# Designing a minibinder against a Spirochaetota PHP domain protein

The target was a polymerase/histidinol phosphatase (PHP) N-terminal domain-containing protein from Spirochaetota, and the sequence used may represent a single domain of it.

Target sequence: MIDLHTHSNQSDGELSPAELITRAGEIGLSAIALTDHDTTAGIDEAQAQADKVGIRFIPGVEIHVDFYSGEFHLLGLGLKMNRISALNSFLHEIRRRRAQRNNEMIKLMRNDGMDITLDKLNAYAGSDVVGRLHFAHWFIDAGKAKNIPDVFKRWLGPEGPYYIRKNLPSLKEAISSVHSAGGKAVIAHPKSLRLSYTWFETCLSEWRALGLDGIEALHSGNTGRESRRLAKIADELGMIITGGSDFHGTSRPDRRLGFGAAGMEISDELLAPFNDE

Starting minibinder, 92 residues: MRLDDDDLDEDLDDLLWWYDEADDDDPDDKRSIAAQVAFLFLLSLQNGISVDTSVLKKFITEERLDYFLDFLYSHGGDIDEDTRKELRRRFR

Co-folded model of the target and the binder:
């Protein structure tokens, strides 16, 4: 039983990296990857704890990628920590662009006389990264909107006065950065892309030519049928298949550590691409 | 690429479901979904599968059909020009 897609409190997960690895050992996982959003900050702590517990640790990351449909996340799996500096610089730029977008939105709103600050937005976000949802909560608390949909319709949507397009990396850039660290580039939870299987297969053939290594066919959000169809597409293209829970903690009780598609245990066989010797 | 009646139905059901869900700030999602419906119909014509363009007309007007076909082409859709002409003709 393994898990190749997990989150710690270094992004939006509940557990510290060390607590996550301890939990994996208690459950009896033979291997775990830590794949926090746009950061490798938890990897050294997770590796140290994995050495203590006697579990195999796979350094990873989950990168936000620019796309025209749904949500595109790219896993970097099997990162080599002695080759990590270029990837870390790339990830730092992603986080910097997000902060810049937030600051530009605040500036536009303040220019219109709104009493909004980054400190007020951080109060909504807590430990999370500030995003448009936290801006929306500010509008509601300020009495400028009734609910979240009203905020996006009037203020923060594409036709609103404070809309700023996300500045995310291209897929090609993200794949290159994962490869520079010696990792495998794997599409996370392909269902989130909102692509039909027919269109996804067309895209995947092209993305393979960009250097994409695989897809997460065995994600905890997939039915058995969905996973089998994705696995067939990957096999026909000679691509890696991975599996993961997308574990976060008690906020996502449906995401059980070590369990993937259709609530099934994630097989150790999926480690084969990461057995470099 | 091959497509049969069961594949068409499954993919179309997913696209219709996501179109109804795309009610946030997702104009790109609605555009992508409409373009994917057009792609399925083009691919159906290439594979000799009977299509009902009244379903497609729920998403795309005749005036905007080329806009969505160009969107697909710019994002990796490779459907030949004769098939595109046939779909345009069925919209008339």

The site on the target centred on the stretch from Arg194 to Thr202, where a loop ran into a helix bearing Tyr197, Thr198 and Trp199. It also took in a charged helical patch (Arg225, Glu226 and Arg229), a loop from Tyr68 to Gly70, and Phe152 and Pro158.

All structures and binding outcomes described here were computed, not measured. Each variant was made from the best design at that point, called the parent sequence, and compared with it.

## The target's central loop and adjoining helix

The predicted binding verdict on Q36N in the binder was a large deterioration. Gln36, in binder helix 2, had hydrogen-bonded to the backbone of target Arg194 and Ser196 and to the Ser196 side chain, while resting against Leu195 and Trp199. With asparagine, no reliable complex was predicted. Asparagine kept the amide but was shorter by a methylene, which suggested that these bonds depended on reach.

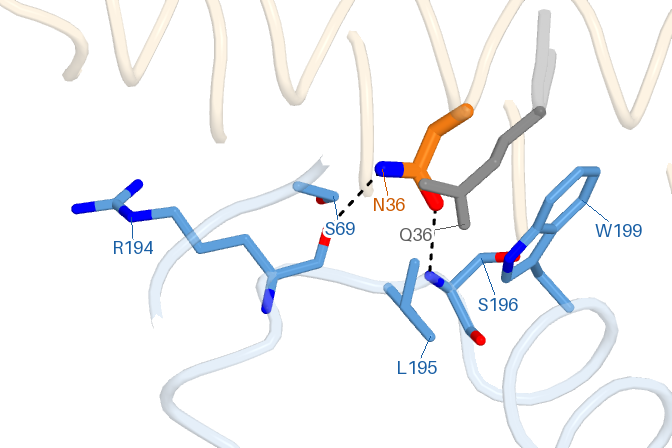
Q36N near target Arg194, Leu195, Ser196 and Trp199, with the old side chain in gray, the new one in orange and target residues in blue. Only one of the repeated predictions is pictured each time, with dashes for its possible hydrogen bonds; some don't hold up in repeat predictions, and the text doesn't count them.

With D29H in place, the parent sequence was roughly matched as a predicted binder. Binder Asp29 had touched target Ser69, hydrogen-bonded to the Gly70 backbone and formed a salt bridge with Arg194. Histidine simply lay against Arg194, so those polar contacts appeared dispensable, or were offset by the new packing. The replacement was not carried forward.

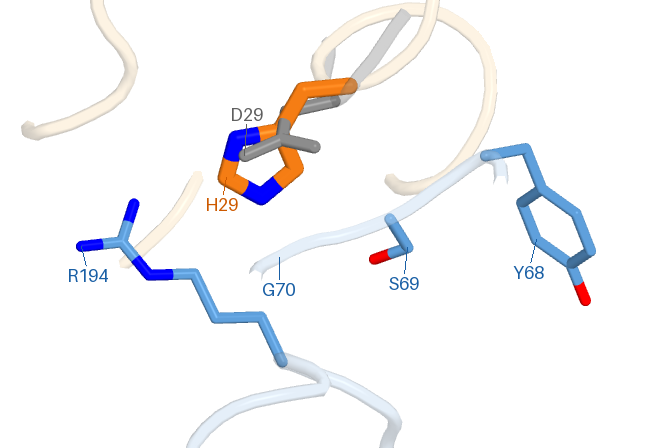
D29H beside target Tyr68, Ser69, Gly70 and Arg194.

The computed effect of L15V was strongly unfavorable for binding. Leu15, in binder helix 1, had leaned on target Ser196, and the valine variant could not be placed on the target with confidence. Being shorter and branched at its beta carbon, valine may have both left a gap and suited the helix less well.

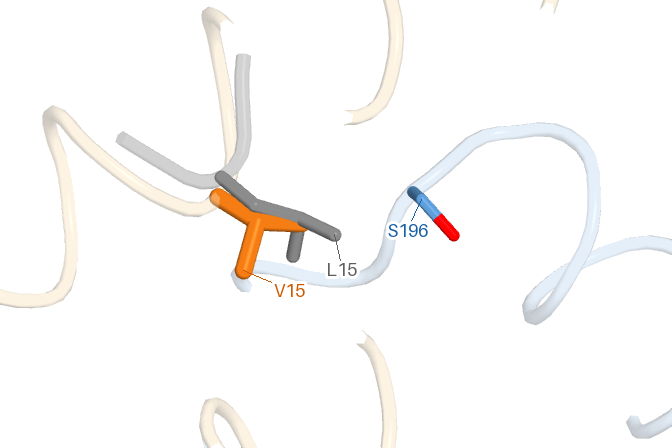
L15V beside target Ser196.

Following L43G, the target was predicted to be bound far worse than by the parent sequence. Leu43, in binder helix 2, had only grazed target Thr198, yet no dependable bound arrangement emerged without it. So light a contact hardly explained the loss. Glycine, flexible and lacking a side chain, may instead have loosened the binder's own helix or packing.

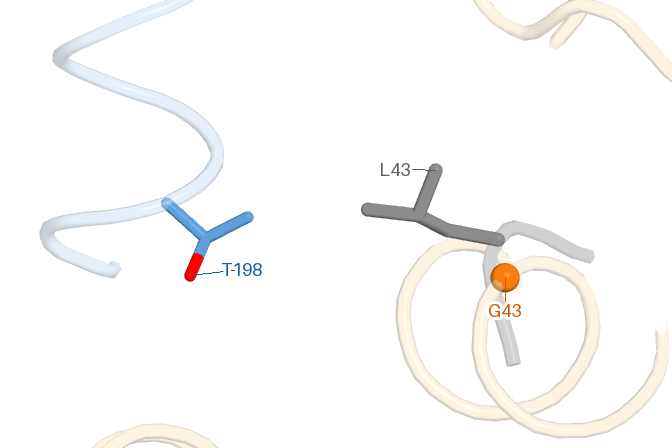
L43G beside target Thr198.

## Along binder helix 1

For D5Q, the verdict was improved predicted binding, and the variant became the parent sequence. Neither aspartate nor glutamine at binder position 5 kept a steady contact with the target. The only new feature put binder Asp14 near the like-charged target Glu226, so the contacts did not explain the gain. Removing a charge from a very acidic stretch may have eased repulsion within the binder.

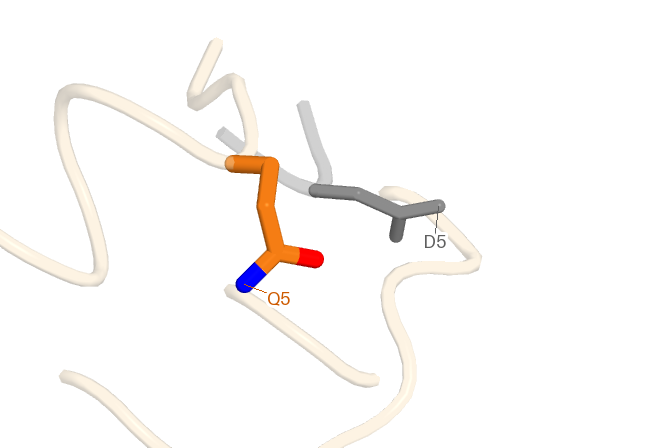
D5Q in the binder, with no target residue near enough to be drawn.

Once W18E was made, the parent sequence was by far the better predicted binder. Binder Trp18 had covered target Arg194 and Leu195, whereas the glutamate variant gave no trustworthy complex. Although glutamate could in principle have paired with the arginine, this surface seemed to need the broad, largely nonpolar face of the indole ring.

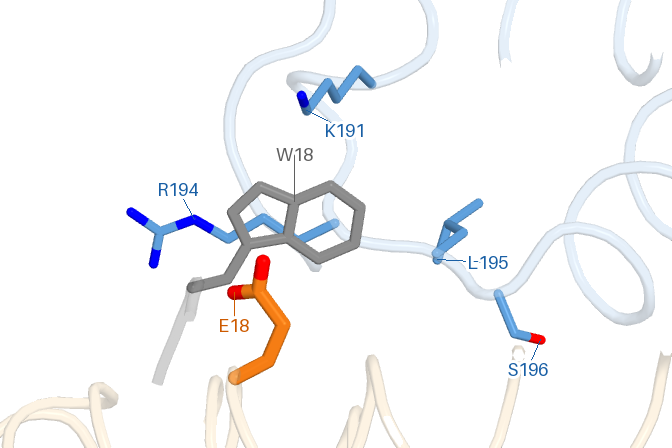
W18E near target Lys191, Arg194, Leu195 and Ser196.

E10W had a favorable effect on modelled binding and was carried forward. Binder Glu10 had packed against target Tyr197 and Arg225 and formed salt bridges with Arg225 and Arg229, but it had also sat close to the negative Glu226. Tryptophan gave up the salt bridges and lay across Tyr197, Arg225, Glu226 and Arg229. A large neutral ring probably suited this mixed patch because it could contact aromatic and long charged side chains alike without repelling Glu226.

Elsewhere, binder His75 gained contact with target Trp199, binder Met1 left target Thr198, and binder Asp14 was no longer close to target Glu226.

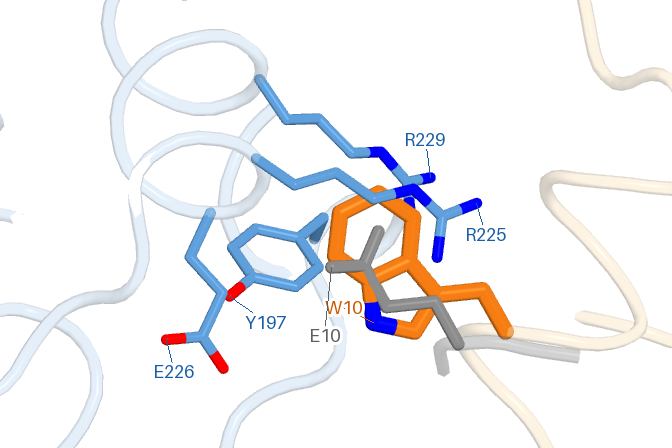
E10W among target Tyr197, Arg225, Glu226 and Arg229.

## Target Trp199 and the rim of the site

After G77A, the target was expected to be bound better than by the parent sequence, and the replacement was kept. Gly77, in a binder loop, had only brushed target Trp199, whereas alanine settled against it. Binder Met1 and Leu43 also gained packing against target Thr198. The added methyl group plausibly filled a small space and may have steadied the loop.

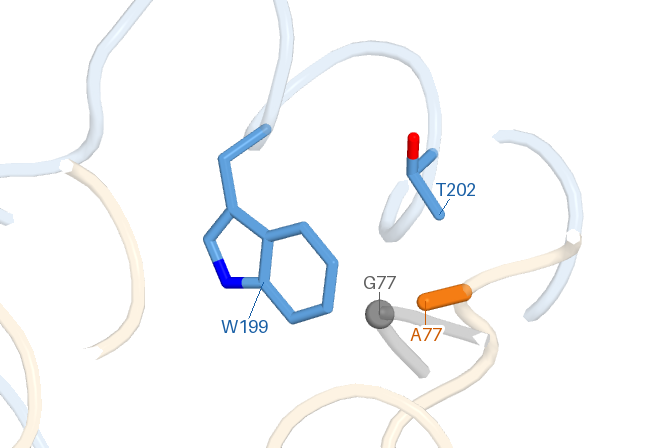
G77A beside target Trp199 and Thr202.

The verdict on D25Y was sharply worsened predicted binding. Asp25, in binder helix 1, had made only glancing contact with target Phe152 and Pro158, and the tyrosine variant had no convincing placement. The old contacts offered little explanation. The ring may have been too bulky, or the aspartate may have supported the binder's local structure.

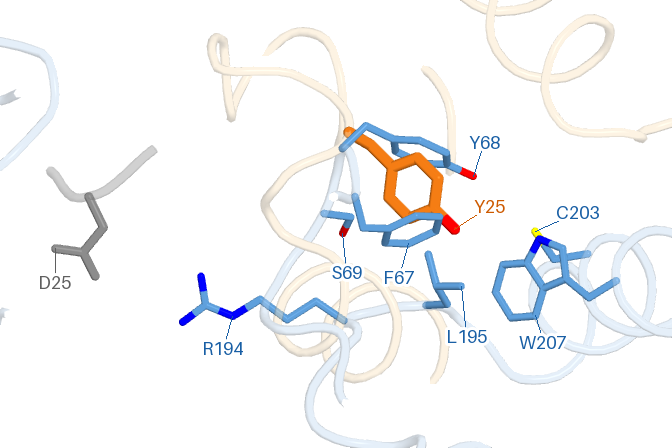
D25Y laid onto the earlier design's pose, with target residues including Tyr68, Ser69, Arg194 and Leu195.

With A77F introduced, the parent sequence remained the better predicted binder. Like alanine, phenylalanine touched target Trp199, and it also reached Thr202, while binder Phe71 gained contact with Trp199. However, packing was lost between binder Asp11 and target Tyr197, and between binder Leu43 and target Thr198. Taken with the glycine result, this suggested that position 77 had room for a methyl group, while a ring shifted the binder at a cost elsewhere.

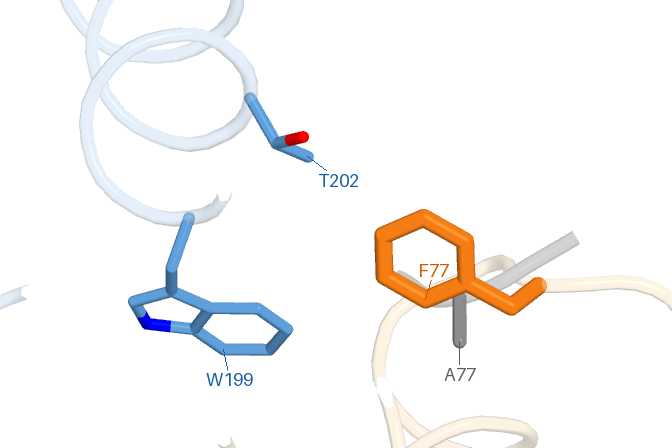
A77F near target Trp199 and Thr202, with the old binder laid onto the new pose.

## The target surface from Ser196 to Trp199

The modelled effect of D11R was highly unfavorable for binding. Binder Asp11 had nestled against target Ser196 and Tyr197, hydrogen-bonded to the backbone of Tyr197 and Thr198 and to the Thr198 side chain, and formed a salt bridge with Arg229. No credible complex was found with arginine. The carboxylate had probably capped the exposed backbone NH groups at the start of the target helix. Arginine could not have accepted those hydrogen bonds and would have brought positive charge toward Arg229.

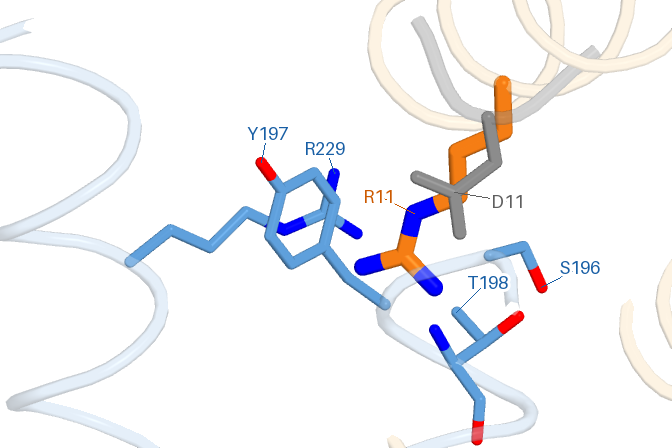
D11R laid onto the earlier design's pose, with target Ser196, Tyr197, Thr198 and Arg229.

Following L43F, the target was computed to be bound worse than by the parent sequence. Phenylalanine rested on target Thr198 as leucine had, but binder Gln36 lost its hydrogen bond to the side chain of target Ser196. Since glycine had also fared poorly, position 43 seemed to need a hydrophobic side chain of moderate size, large enough to support helix 2 without displacing it.

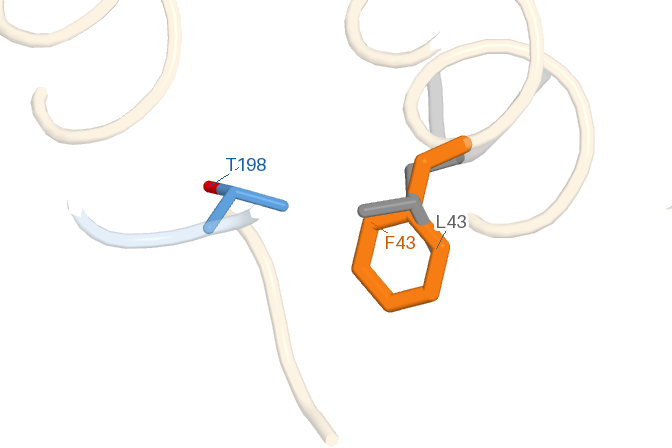
L43F beside target Thr198.

For L72F, the verdict was worsened predicted binding. Leu72, in binder helix 4, had packed against target Trp199, but phenylalanine held no lasting target contact. Binder Phe71 met Trp199 instead, and the backbone of binder Gly76 hydrogen-bonded to target Glu206. Meanwhile, binder Met1, Asp11 and Leu43 lost their packing against target Glu201, Tyr197 and Thr198, respectively. As with A77F, extra bulk near Trp199 appeared to reseat the binder less favorably.

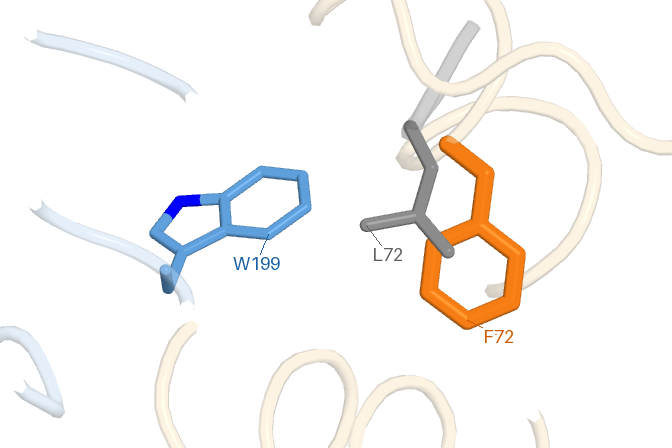
L72F beside target Trp199.

When L15V was tried again, now alongside D5Q/E10W/G77A, the parent sequence was much the better predicted binder. Binder Leu15 had still rested on target Ser196, and valine again left the bound arrangement uncertain. Gains elsewhere had evidently not relaxed the preference for leucine here.

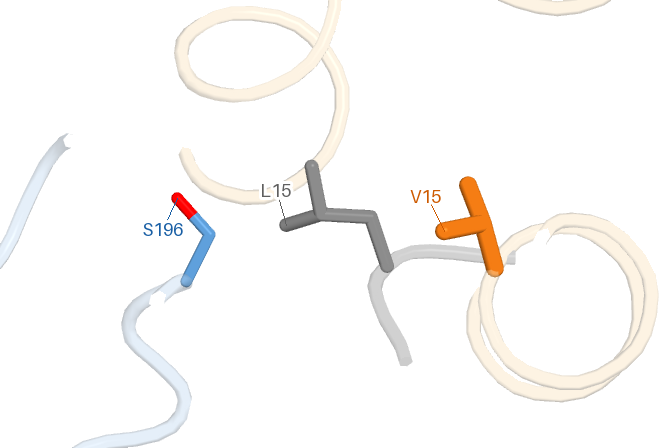
L15V laid onto the earlier design's pose, beside target Ser196.

## Around target Arg229

The reversion W10E had a strongly unfavorable effect on predicted binding. Binder Trp10 had spanned target Tyr197, Arg225, Glu226 and Arg229. Glutamate kept contact with Tyr197 and restored the salt bridges to the arginines, but both it and binder Asp14 now lay near target Glu226. The comparison, made in both directions, supported the inference that broad packing without charge repulsion was worth more here than the salt bridges.

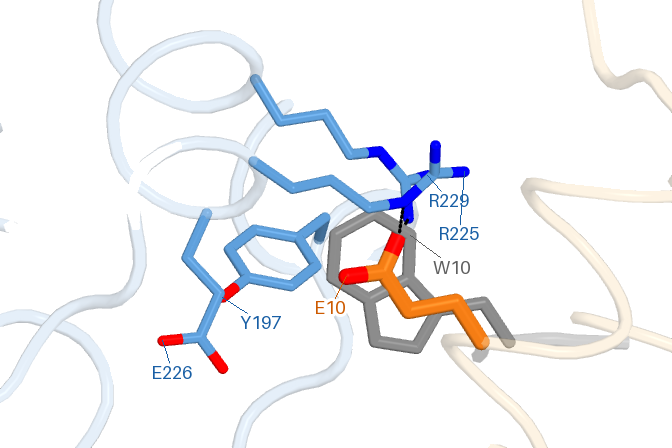
W10E among target Tyr197, Arg225, Glu226 and Arg229.

After D11E, the target was predicted to be bound less well than by the parent sequence. Glutamate preserved the aspartate's hydrogen bonds to target Tyr197 and Thr198 and its salt bridge with Arg229, and added packing against Thr198. Binder Asp25 also gained contact with target Phe152. However, binder Gln36 lost its bond to the target Ser196 side chain, binder Asp7 stopped packing against target Arg229, and binder Asp14 approached target Glu226. The longer acid apparently kept its own contacts by pushing other binder residues out of position.

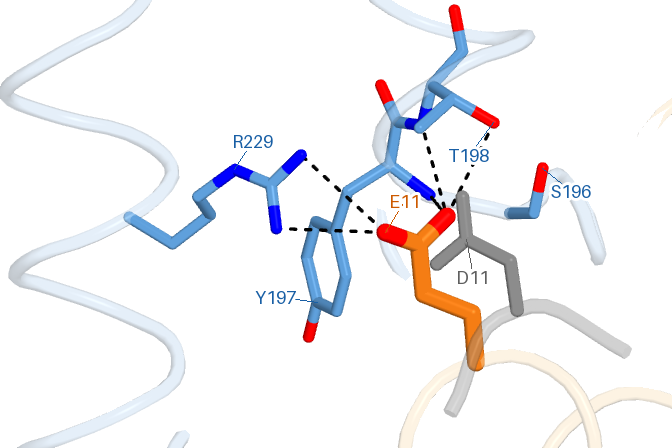
D11E near target Ser196, Tyr197, Thr198 and Arg229.

## The interface as a whole

The best design carried D5Q/E10W/G77A. It was predicted to bind far better than the starting design, and its interface was modelled with confidence.

Final sequence: MRLDQDDLDWDLDDLLWWYDEADDDDPDDKRSIAAQVAFLFLLSLQNGISVDTSVLKKFITEERLDYFLDFLYSHGADIDEDTRKELRRRFR

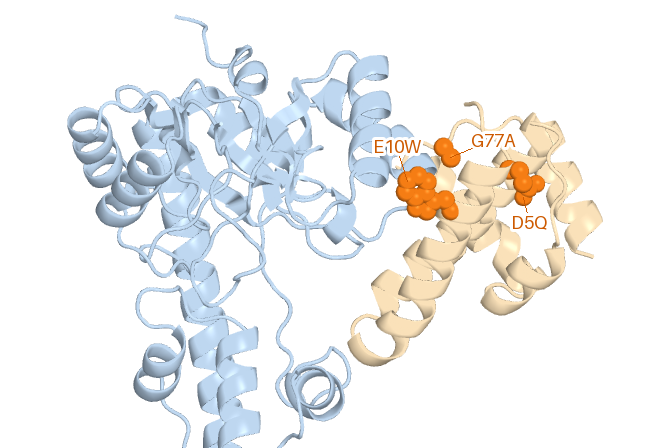
The whole final complex, with the target in pale blue, the binder in pale orange and the side chains changed by D5Q/E10W/G77A as orange spheres.

The predictions favored a binder that met the target's central loop and helix with polar side chains of precise length: a short acid at position 11 and glutamine at position 36. Around these, they favored leucine at binder positions 15, 43 and 72, tryptophan at 18 over target Arg194 and Leu195, and tryptophan at 10 across target Tyr197 and the charged patch. A small alanine suited binder position 77 beside target Trp199. Neutral glutamine was preferred to aspartate at binder position 5, away from the contacts, while position 29 tolerated either aspartate or histidine.

The changes to avoid, according to the predictions, were shortening binder residues 15 and 36, removing the side chain at 43, lengthening or reversing the charge of Asp11, and putting glutamate in place of Trp10 or Trp18. Aromatic bulk was favored only in particular places, and the rings tried at binder positions 25, 43, 72 and 77 all lowered predicted binding.